# A nanobody at the surface of histidinol-phosphatase

We began with a nanobody modelled against histidinol-phosphatase from Bacillota. Every structure and binding change you will meet here was computed, and none was observed in an experiment.

The target: MLVDGHMHLENGPLTKEYVMEFINEAYKQGFDRIQILDHTHRFKEFEVIYQDVKEASDQQREWLANKKMKFKDTLSSYVRLINEVKAEELPIEVLFGLEVCYVPEYKEEIRRILEPYQFDFLVGAIHSIDGLLYDMPWSKELLWEKYNVDDIYHRYYELIFDLVKSDLFTQLAHPDTIKMFGYYPTYDLKPTYHELAELLVEHHVKGECNTGCYYRYHHPDKGLSKELLDIFKEHHVDIITASDAHKPADVGTCIKDIYKLCQYD

The starting nanobody: QVQLVESGGGLVQAGGSLRLSCAASRSIYIIVIMGWYRQAPGKQRELVADITYHGFTDYADSVKGRFTIARDNAKNTAYLQMNSLKPEDTAVYYCNAVLSENLARMLWGQGTQVTVSS

Structure prediction before any mutation:
């Protein structure tokens, strides 16, 4: 089964026509299933969970103040889009969900916002370390060059474990994307990777093998690091392949290169 | 089965006001979205306004500033206050709801005629 488990509508309108571009591209490539989502920062309901990110720097406050991109739509408009698309006869299986920017102190607020909704899946992601984003152009100066890399990695995986244990999510986004800018810890990550794999299995959370680090950010790994992938397979983690596509042309990118590595014999 | 009971339509002069109500019957499921669509003769059904369970609202550009949607979650009821009505607001107004049970399915009321005379 060829799956693309993570793609974003962020750069376009919430319209059936735009969604069909993703679906048609996936169909042409021979995908059996796609999972469409967007960031919580698109939707007005979630603005409250970004308070710490706004407060952590003027750069992040300004990034989140851009109402052309942030907190501009309601969940109702997204649900109505789901209605419109699912009313069509679709050539492949299409699931709809969210990528939730998980912050442990807002866990109960996230639960409250999501409670009325039964999306097909929910992806949890760690994008910030105590309010500081790690994956933006300004992150090198504000986080990586200011703090000890080992401490950043310890905290990142503490947050990842909290996310998995929360039982709010069915899928963990790009688990080792903290590597994306080429900053690595000095300590051995194998014990951390074994603990993550055990938690994913225990809590029934899929782990993503996400190609986005490779083609979007030019990291040499096409998905999970070899070491993390091997440990996931050792523990029989439910692995889902994903492109992190942000436009229709990016659907499925590099998934065919890595999907067999993610299969179990 | 959840039923939507609509009231409040009618005939009104341009510049006048009407208030539509839509009450959902009892349900074990949360009503995630309540709202109204409208359909004028020969036109496509279009969203007028909706409101989420948590009170977030959305409005068609043509009604912003004139229409106000509200809901009472304890009564499973939504209200559409329509002010400064224009002849182009003439349509059948359909109450609409989405339940937490299935986000891919909309429930519809039977419709309420609103006629705005010049």
């Amino acid at each position: 089964m060829l799956v693309d488990g993570h793609m974003h509508l962020e750069n376009g309108p919430l319209t059936k026509e735009y969604v069909m571009e993703f679906i048609n591209e996936a169909y042409k490539q021979g995908f059996d299933r796609i999972q469409i989502l967007d960031h919580t920062h698109r939707f007005k309901e979630f603005e409250v969970i970004y308070q710490d990110v706004k407060e952590a720097s003027d750069q992040q406050r300004e990034w989140l103040a851009n109402k052309k991109m942030k907190f501009k739509d309601t969940l109702s408009s997204y649900v109505r889009l789901i209605n419109e698309v699912k009313a069509e006869e679709l050539p492949i299986e299409v699931l709809f969900g969210l990528e939730v920017c998980y912050v442990p102190e807002y866990k109960e607020e996230i639960r409250r916002i999501l409670e009325p909704y039964q999306f097909d899946f929910l992806v949890g992601a760690i994008h910030s370390i105590d309010g500081l984003l790690y994956d933006m152009p300004w992150s090198k100066e504000l986080l990586w060059e200011k703090y000890n890399v080992d401490d950043i990695y310890h905290r990142y995986y503490e947050l990842i474990f909290d996310l998995v244990k929360s039982d709010l999510f069915t899928q963990l986004a790009h688990p080792d994307t903290i590597k994306m800018f080429g900053y690595y810890p000095t300590y051995d990550l194998k014990p951390t990777y074994h603990e993550l794999a055990e938690l994913l299995v225990e809590h029934h959370v899929k782990g993503e093998c996400n190609t986005g680090c490779y083609y979007r950010y030019h990291h040499p790994d096409k998905g999970l690091s070899k070491e993390l992938l091997d440990i996931f397979k050792e523990h029989h983690v439910d692995i889902i392949t994903a492109s992190d596509a942000h436009k229709p042309a990016d659907v499925g990118t590099c998934i065919k290169d890595i999907y067999k590595l993610c299969q179990y014999d | 089965q959840v039923q939507l009971v609509e009231s409040g339509g009618g005939l009104v002069q341009a510049g006048g006001s009407l208030r539509l109500s839509c009450a959902a019957s009892r349900s074990i499921y949360i009503i995630v979205i309540m709202g109204w669509y409208r359909q004028a003769p020969g036109k496509q059904r279009e969203l007028v306004a909706d409101i989420t369970y948590h009170g977030f609202t959305d409005y068609a550009d043509s009604v912003k500033g004139r229409f106000t949607i509200a809901r009472d979650n304890a009564k499973n009821t939504a209200y559409l206050q329509m002010n400064s009505l224009k002849p182009e607001d003439t349509a059948v107004y359909y109450c609409n709801a989405v339940l937490s049970e299935n986000l891919a399915r909309m429930l519809w009321g039977q419709g309420t005629q609103v006629t705005v005379s010049s």

Residues are numbered sequentially along each chain, not by an antibody scheme.

The nanobody lay across a helical face and a neighbouring loop. In its CDR1, Ile30 and Val32 met the loop around target Pro116, while Ile33 rested on target Ser76 and Val79. CDR2 ran from target Glu45 to Arg112 and Pro116, and CDR3 covered target Val79, Asn83 and the loop through Phe119. Each step altered the best design so far, which I will call the template.

## 1. Positions 100 and 103

Once p.Ser100Trp/p.Leu103Gln was introduced, the predicted interaction weakened sharply. In CDR3, Ser100 had touched target Pro116, and Leu103 had nestled against target Val79, Tyr117, Gln118 and Phe119, with a backbone hydrogen bond to Asn83. The variant had no reliable placement. A polar amide may have suited that largely hydrophobic patch poorly, but the tryptophan could also have been responsible.

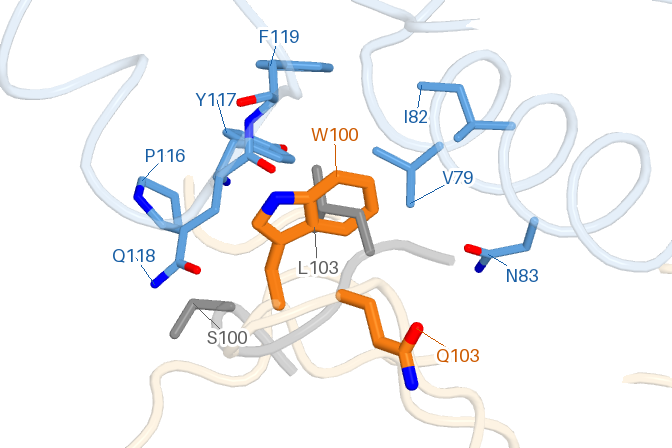
Here is p.Ser100Trp/p.Leu103Gln near target Val79, Asn83 and Pro116 to Phe119, with old side chains gray, new ones orange and target residues blue. Dashes in these pictures mark polar contacts in a single prediction; the text counts only contacts that most of the models share.

## 2. Positions 33 and 56

All told, the p.Ile33Leu/p.Phe56Tyr variant was predicted to bind much more weakly. Binder Ile33 had lain on target Ser76 and Val79, and Phe56, in CDR2, on target Lys44 and Glu45. Moving a branch point and adding a hydroxyl sound modest, yet the complex became uncertain, and we could not tell which change mattered.

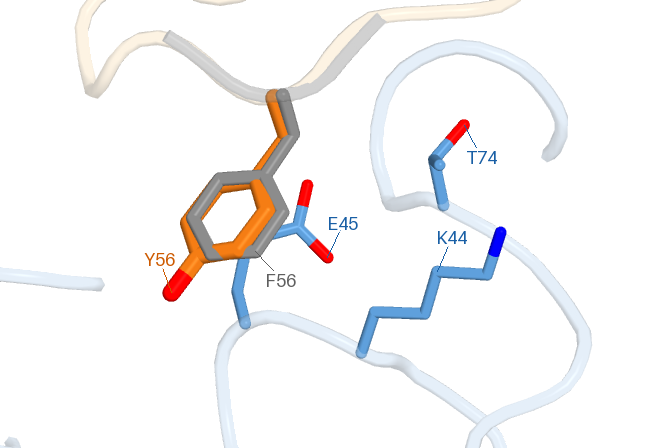
The p.Phe56Tyr change appears beside target Lys44, Glu45 and Thr74.

## 3. Positions 50 and 104

The change was p.Asp50Tyr/p.Ala104Thr, and the modelled hold on the target was far looser. Asp50, in CDR2, had hydrogen-bonded to target Ser76 and formed a salt bridge with target Arg80; Ala104, in CDR3, had leaned on target Lys86. No dependable pose emerged. Tyrosine cannot supply that salt bridge, though the larger threonine might have contributed too.

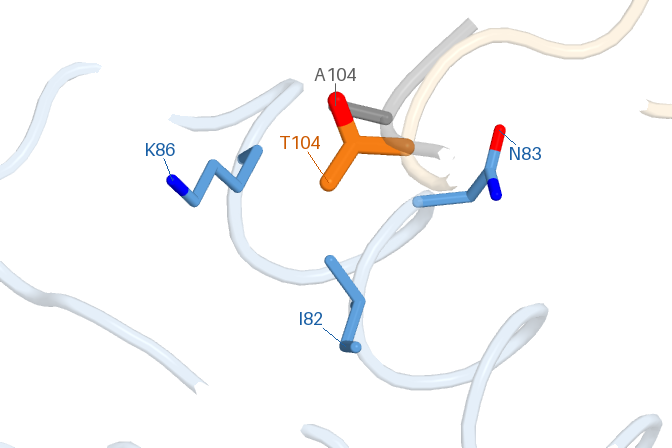
With the variant laid onto the template's pose, p.Ala104Thr is shown by target Ile82, Asn83 and Lys86.

## 4. Positions 50 and 53

With p.Asp50Glu/p.Tyr53Phe in place, the computed interaction weakened greatly, and the nanobody's position was left in doubt. Glutamate kept the charge that had paired with target Arg80 but carried it further out. Phenylalanine kept the CDR2 ring that had rested on target Pro116 but lacked the hydroxyl. This step alone could not separate the two.

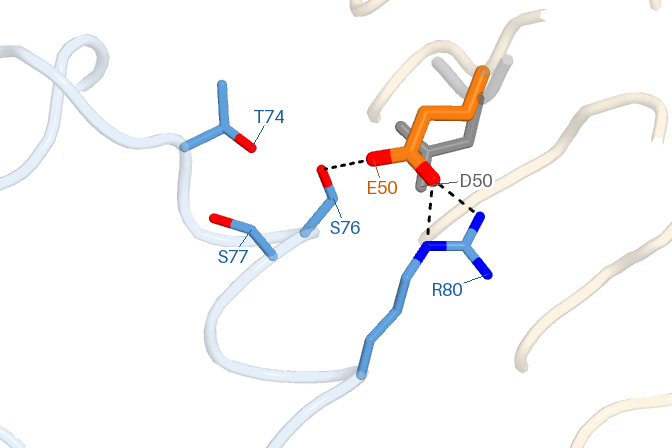
This view shows p.Asp50Glu with target Thr74, Ser76, Ser77 and Arg80.

## 5. Position 50

Taken as a whole, the p.Asp50Asn variant was expected to bind far more weakly. It could not be placed with confidence. Asparagine is nearly the shape of aspartate and can still hydrogen-bond, but it is neutral. That suggested the charge facing target Arg80 mattered, beyond simply having a polar group near target Ser76.

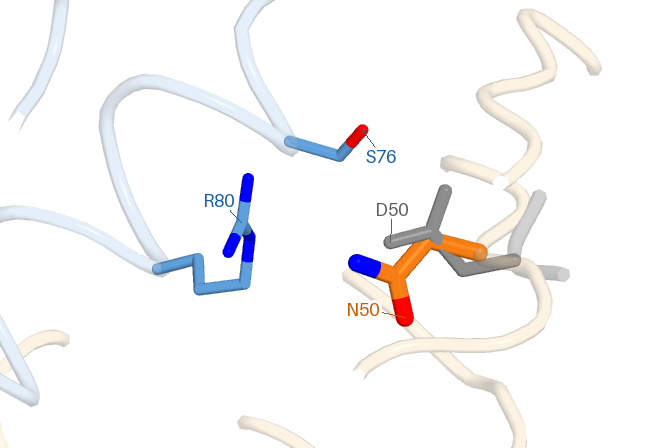
Target Ser76 and Arg80 are drawn around p.Asp50Asn.

## 6. Position 100

Next came p.Ser100Arg, and the predicted grip was far tighter. Serine had reached only target Pro116. Arginine extended along target Pro116, Tyr117 and Gln118 and hydrogen-bonded to the backbone of Glu115, while its own backbone bonded to that of target Gln118. Loops often expose backbone carbonyls, and a long, flexible side chain tipped with hydrogen-bond donors plausibly suited this one. The variant became the template.

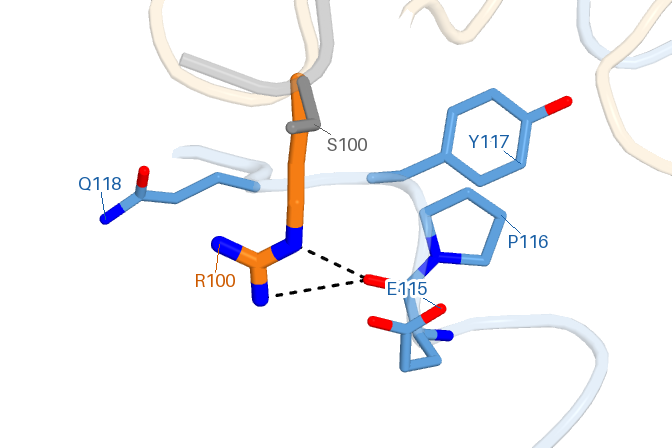
Here p.Ser100Arg is seen with target Glu115, Pro116, Tyr117 and Gln118.

## 7. Positions 56 and 105

Once p.Phe56Tyr/p.Arg105Lys was introduced, the modelled interaction strengthened. Tyrosine lay on target Lys44 and Glu45 as phenylalanine had, and the CDR3 lysine, like the arginine, only grazed target Asn83. Elsewhere, binder Thr52 met target Ser76, and binder His54 left target Ile113.

These contacts did not explain the gain, and neither change could claim it alone. Tyr56 was evidently acceptable here, which cast suspicion on Leu33 in step 2, although the template had differed. Both changes were carried forward.

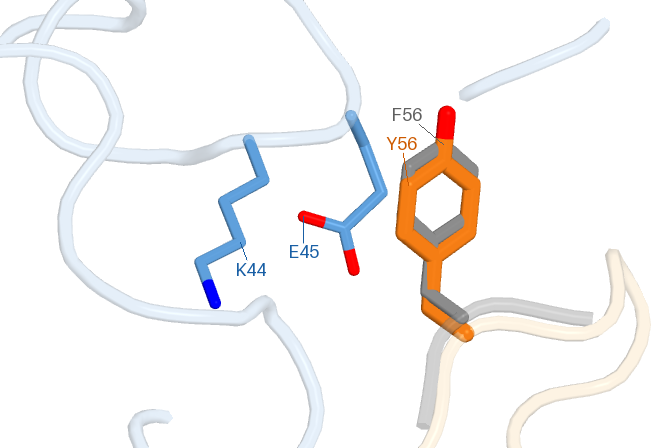
The p.Phe56Tyr change is pictured against target Lys44 and Glu45.

## 8. Position 103

Overall, the p.Leu103Arg variant was computed to bind much more weakly, and it had no trustworthy pose. Leucine had fitted against target Val79, Tyr117, Gln118 and Phe119. Arginine probably brought too much length and charge to a patch that offered mostly nonpolar surface. We kept the leucine.

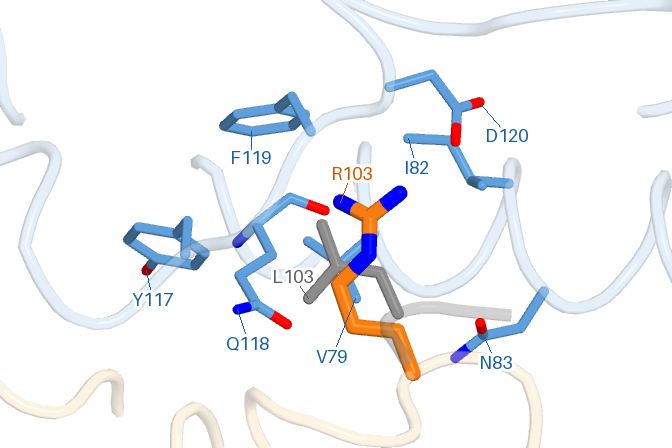
Target Val79, Asn83 and Tyr117 to Asp120 are among the residues around p.Leu103Arg.

## 9. Position 53

The change was p.Tyr53Asp, and the predicted hold was much looser. Aspartate still touched target Pro116, but several binder contacts disappeared: Thr52 with target Ser76, Tyr56 with target Lys44, and the hydrogen bond from Asp58 to target Ser76. Aromatic rings stack well on proline, so a small carboxylate may have supported CDR2 less well.

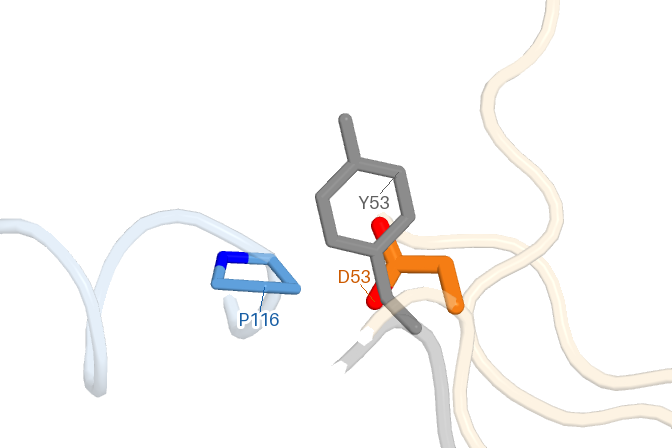
Here is p.Tyr53Asp next to target Pro116.

## 10. Positions 56 and 100

After p.Tyr56Arg/p.Arg100His went in, the computed interaction weakened drastically, leaving no credible arrangement of the pair. The binder had given up both the ring on target Lys44 and Glu45 and the arginine along the target loop. Histidine was probably too short to reproduce the bond to the backbone of target Glu115, but its share of the loss was unknown.

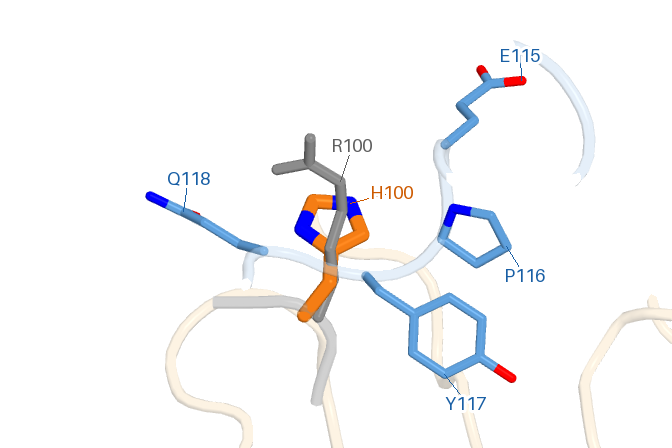
With the variant laid onto the template's pose, p.Arg100His is shown along target Glu115 to Gln118.

## 11. Position 101

All told, the p.Glu101Asp variant was predicted to bind far more weakly. This CDR3 residue only brushed target Gln118, before and after, so the contacts offered no explanation. Perhaps the shorter side chain altered the preferred shape of CDR3, but that was conjecture.

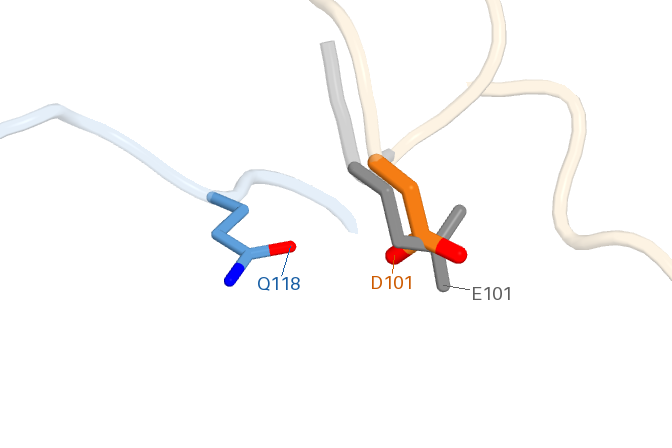
The p.Glu101Asp change is drawn with target Gln118.

## 12. Position 50

We then had p.Asp50Gln, and the modelled grip was far looser. No convincing pose remained in which to look for the old bonds to target Ser76 and Arg80. Glutamine is both neutral and longer than aspartate, so the result agreed with step 5 in suggesting that an amide could not replace this carboxylate.

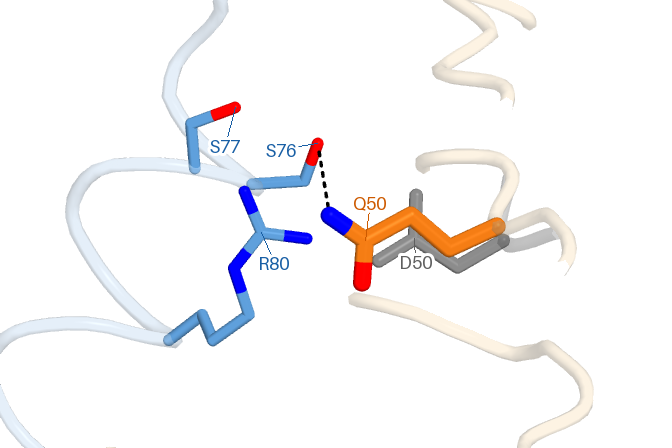
This view places p.Asp50Gln among target Ser76, Ser77 and Arg80.

## 13. Positions 103 and 105

Once p.Leu103Met/p.Lys105Pro was introduced, the predicted interaction weakened severely, and the binding mode became unclear. Methionine stayed hydrophobic but lacked the branched shape that had met target Val79, Tyr117 and Phe119. Binder Lys105 had scarcely reached target Asn83, yet a proline there would restrict the CDR3 backbone. Either could have been the cause.

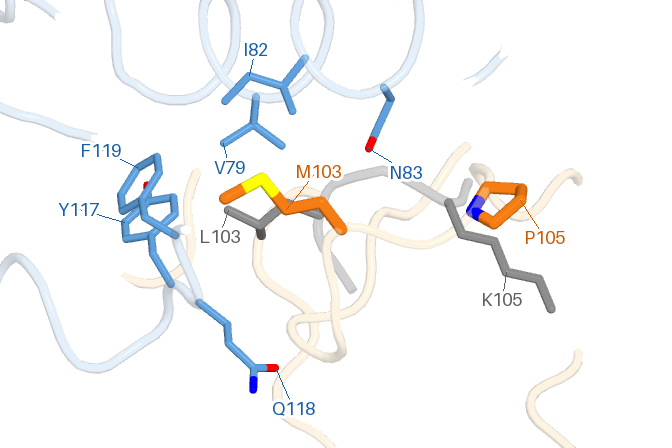
Here p.Leu103Met/p.Lys105Pro is seen near target Val79, Asn83 and Tyr117 to Phe119.

## 14. Position 50

On balance, the p.Asp50Glu variant was expected to bind much more weakly. Glutamate kept both the hydrogen bond to target Ser76 and the salt bridge to Arg80. Binder His54 regained target Ile113, and binder Leu103 recovered its backbone bond to target Asn83. However, framework Leu47 lost target Arg80, and binder Asp58 lost its hydrogen bond and packing with target Thr74.

The extra methylene seemed to have preserved the local bonds at its neighbours' expense. Length, then, apparently mattered as well as charge.

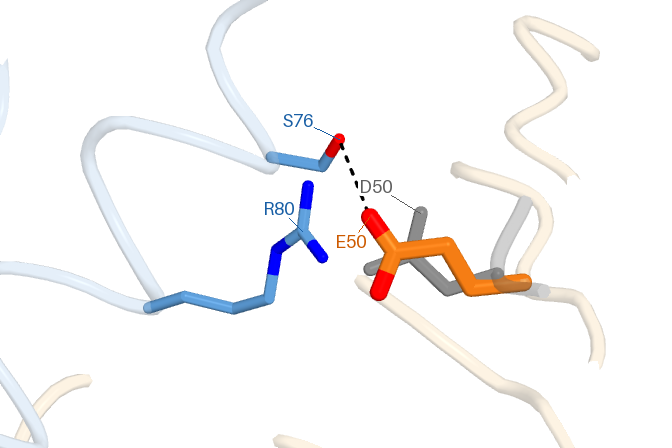
Target Ser76 and Arg80 are shown beside p.Asp50Glu.

## 15. Position 52

The change was p.Thr52Asp, and the predicted hold on the target was tighter. In CDR2, threonine had rested on target Ser76; aspartate instead hydrogen-bonded to target Tyr117. It also came close to the like-charged target Glu45, while binder Tyr56 lost target Lys44 and binder Asp58 lost its bond to target Ser76. A carboxylate is a good acceptor for a tyrosine hydroxyl, and that may have outweighed these costs. This change was kept.

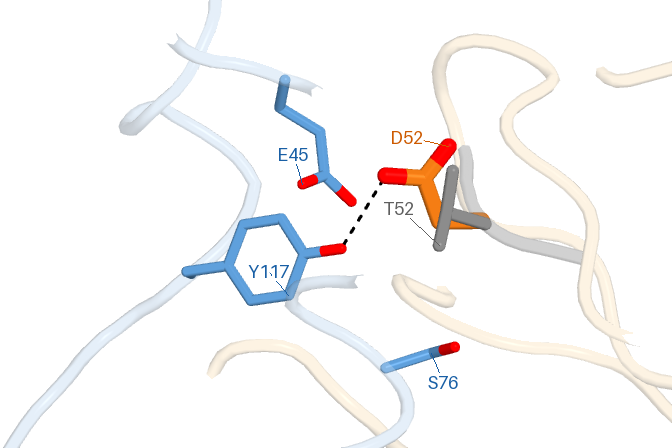
The p.Thr52Asp change is pictured with target Glu45, Ser76 and Tyr117.

## What this target asked of a binder

The best design carried p.Thr52Asp/p.Phe56Tyr/p.Ser100Arg/p.Arg105Lys. Its interface was modelled with confidence, and it was predicted to bind far more strongly than the starting nanobody.

Its sequence: QVQLVESGGGLVQAGGSLRLSCAASRSIYIIVIMGWYRQAPGKQRELVADIDYHGYTDYADSVKGRFTIARDNAKNTAYLQMNSLKPEDTAVYYCNAVLRENLAKMLWGQGTQVTVSS

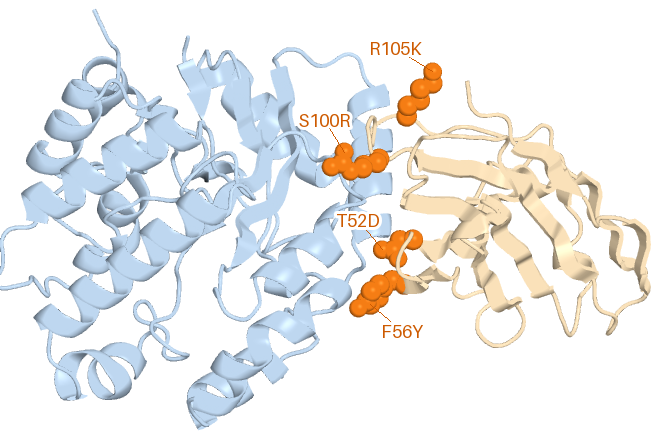
The whole final complex has the target in pale blue, the binder in pale orange and the side chains that differ from the start as orange spheres.

On the helical face, the predictions favored a short, negatively charged side chain at binder position 50, facing target Ser76 and Arg80. Binder Asp58 also paired with that arginine in the final model. Leucine was favored at binder 103, against target Val79, Tyr117 and Phe119, and binder Ile33 stayed on Val79, although it was never varied alone.

Along the target loop, they favored arginine at binder 100 to reach the backbone, tyrosine at 53 to cover target Pro116, and aspartate at 52 to bond with target Tyr117. Binder Tyr56 and Lys105 were supported only as a pair.

As for what to avoid, the predictions argued against neutralizing or lengthening binder Asp50, putting arginine at 103, trading the ring at 53 for aspartate, and shortening Glu101. Even a conservative change, or one at a residue that hardly met the target, could carry a large predicted cost.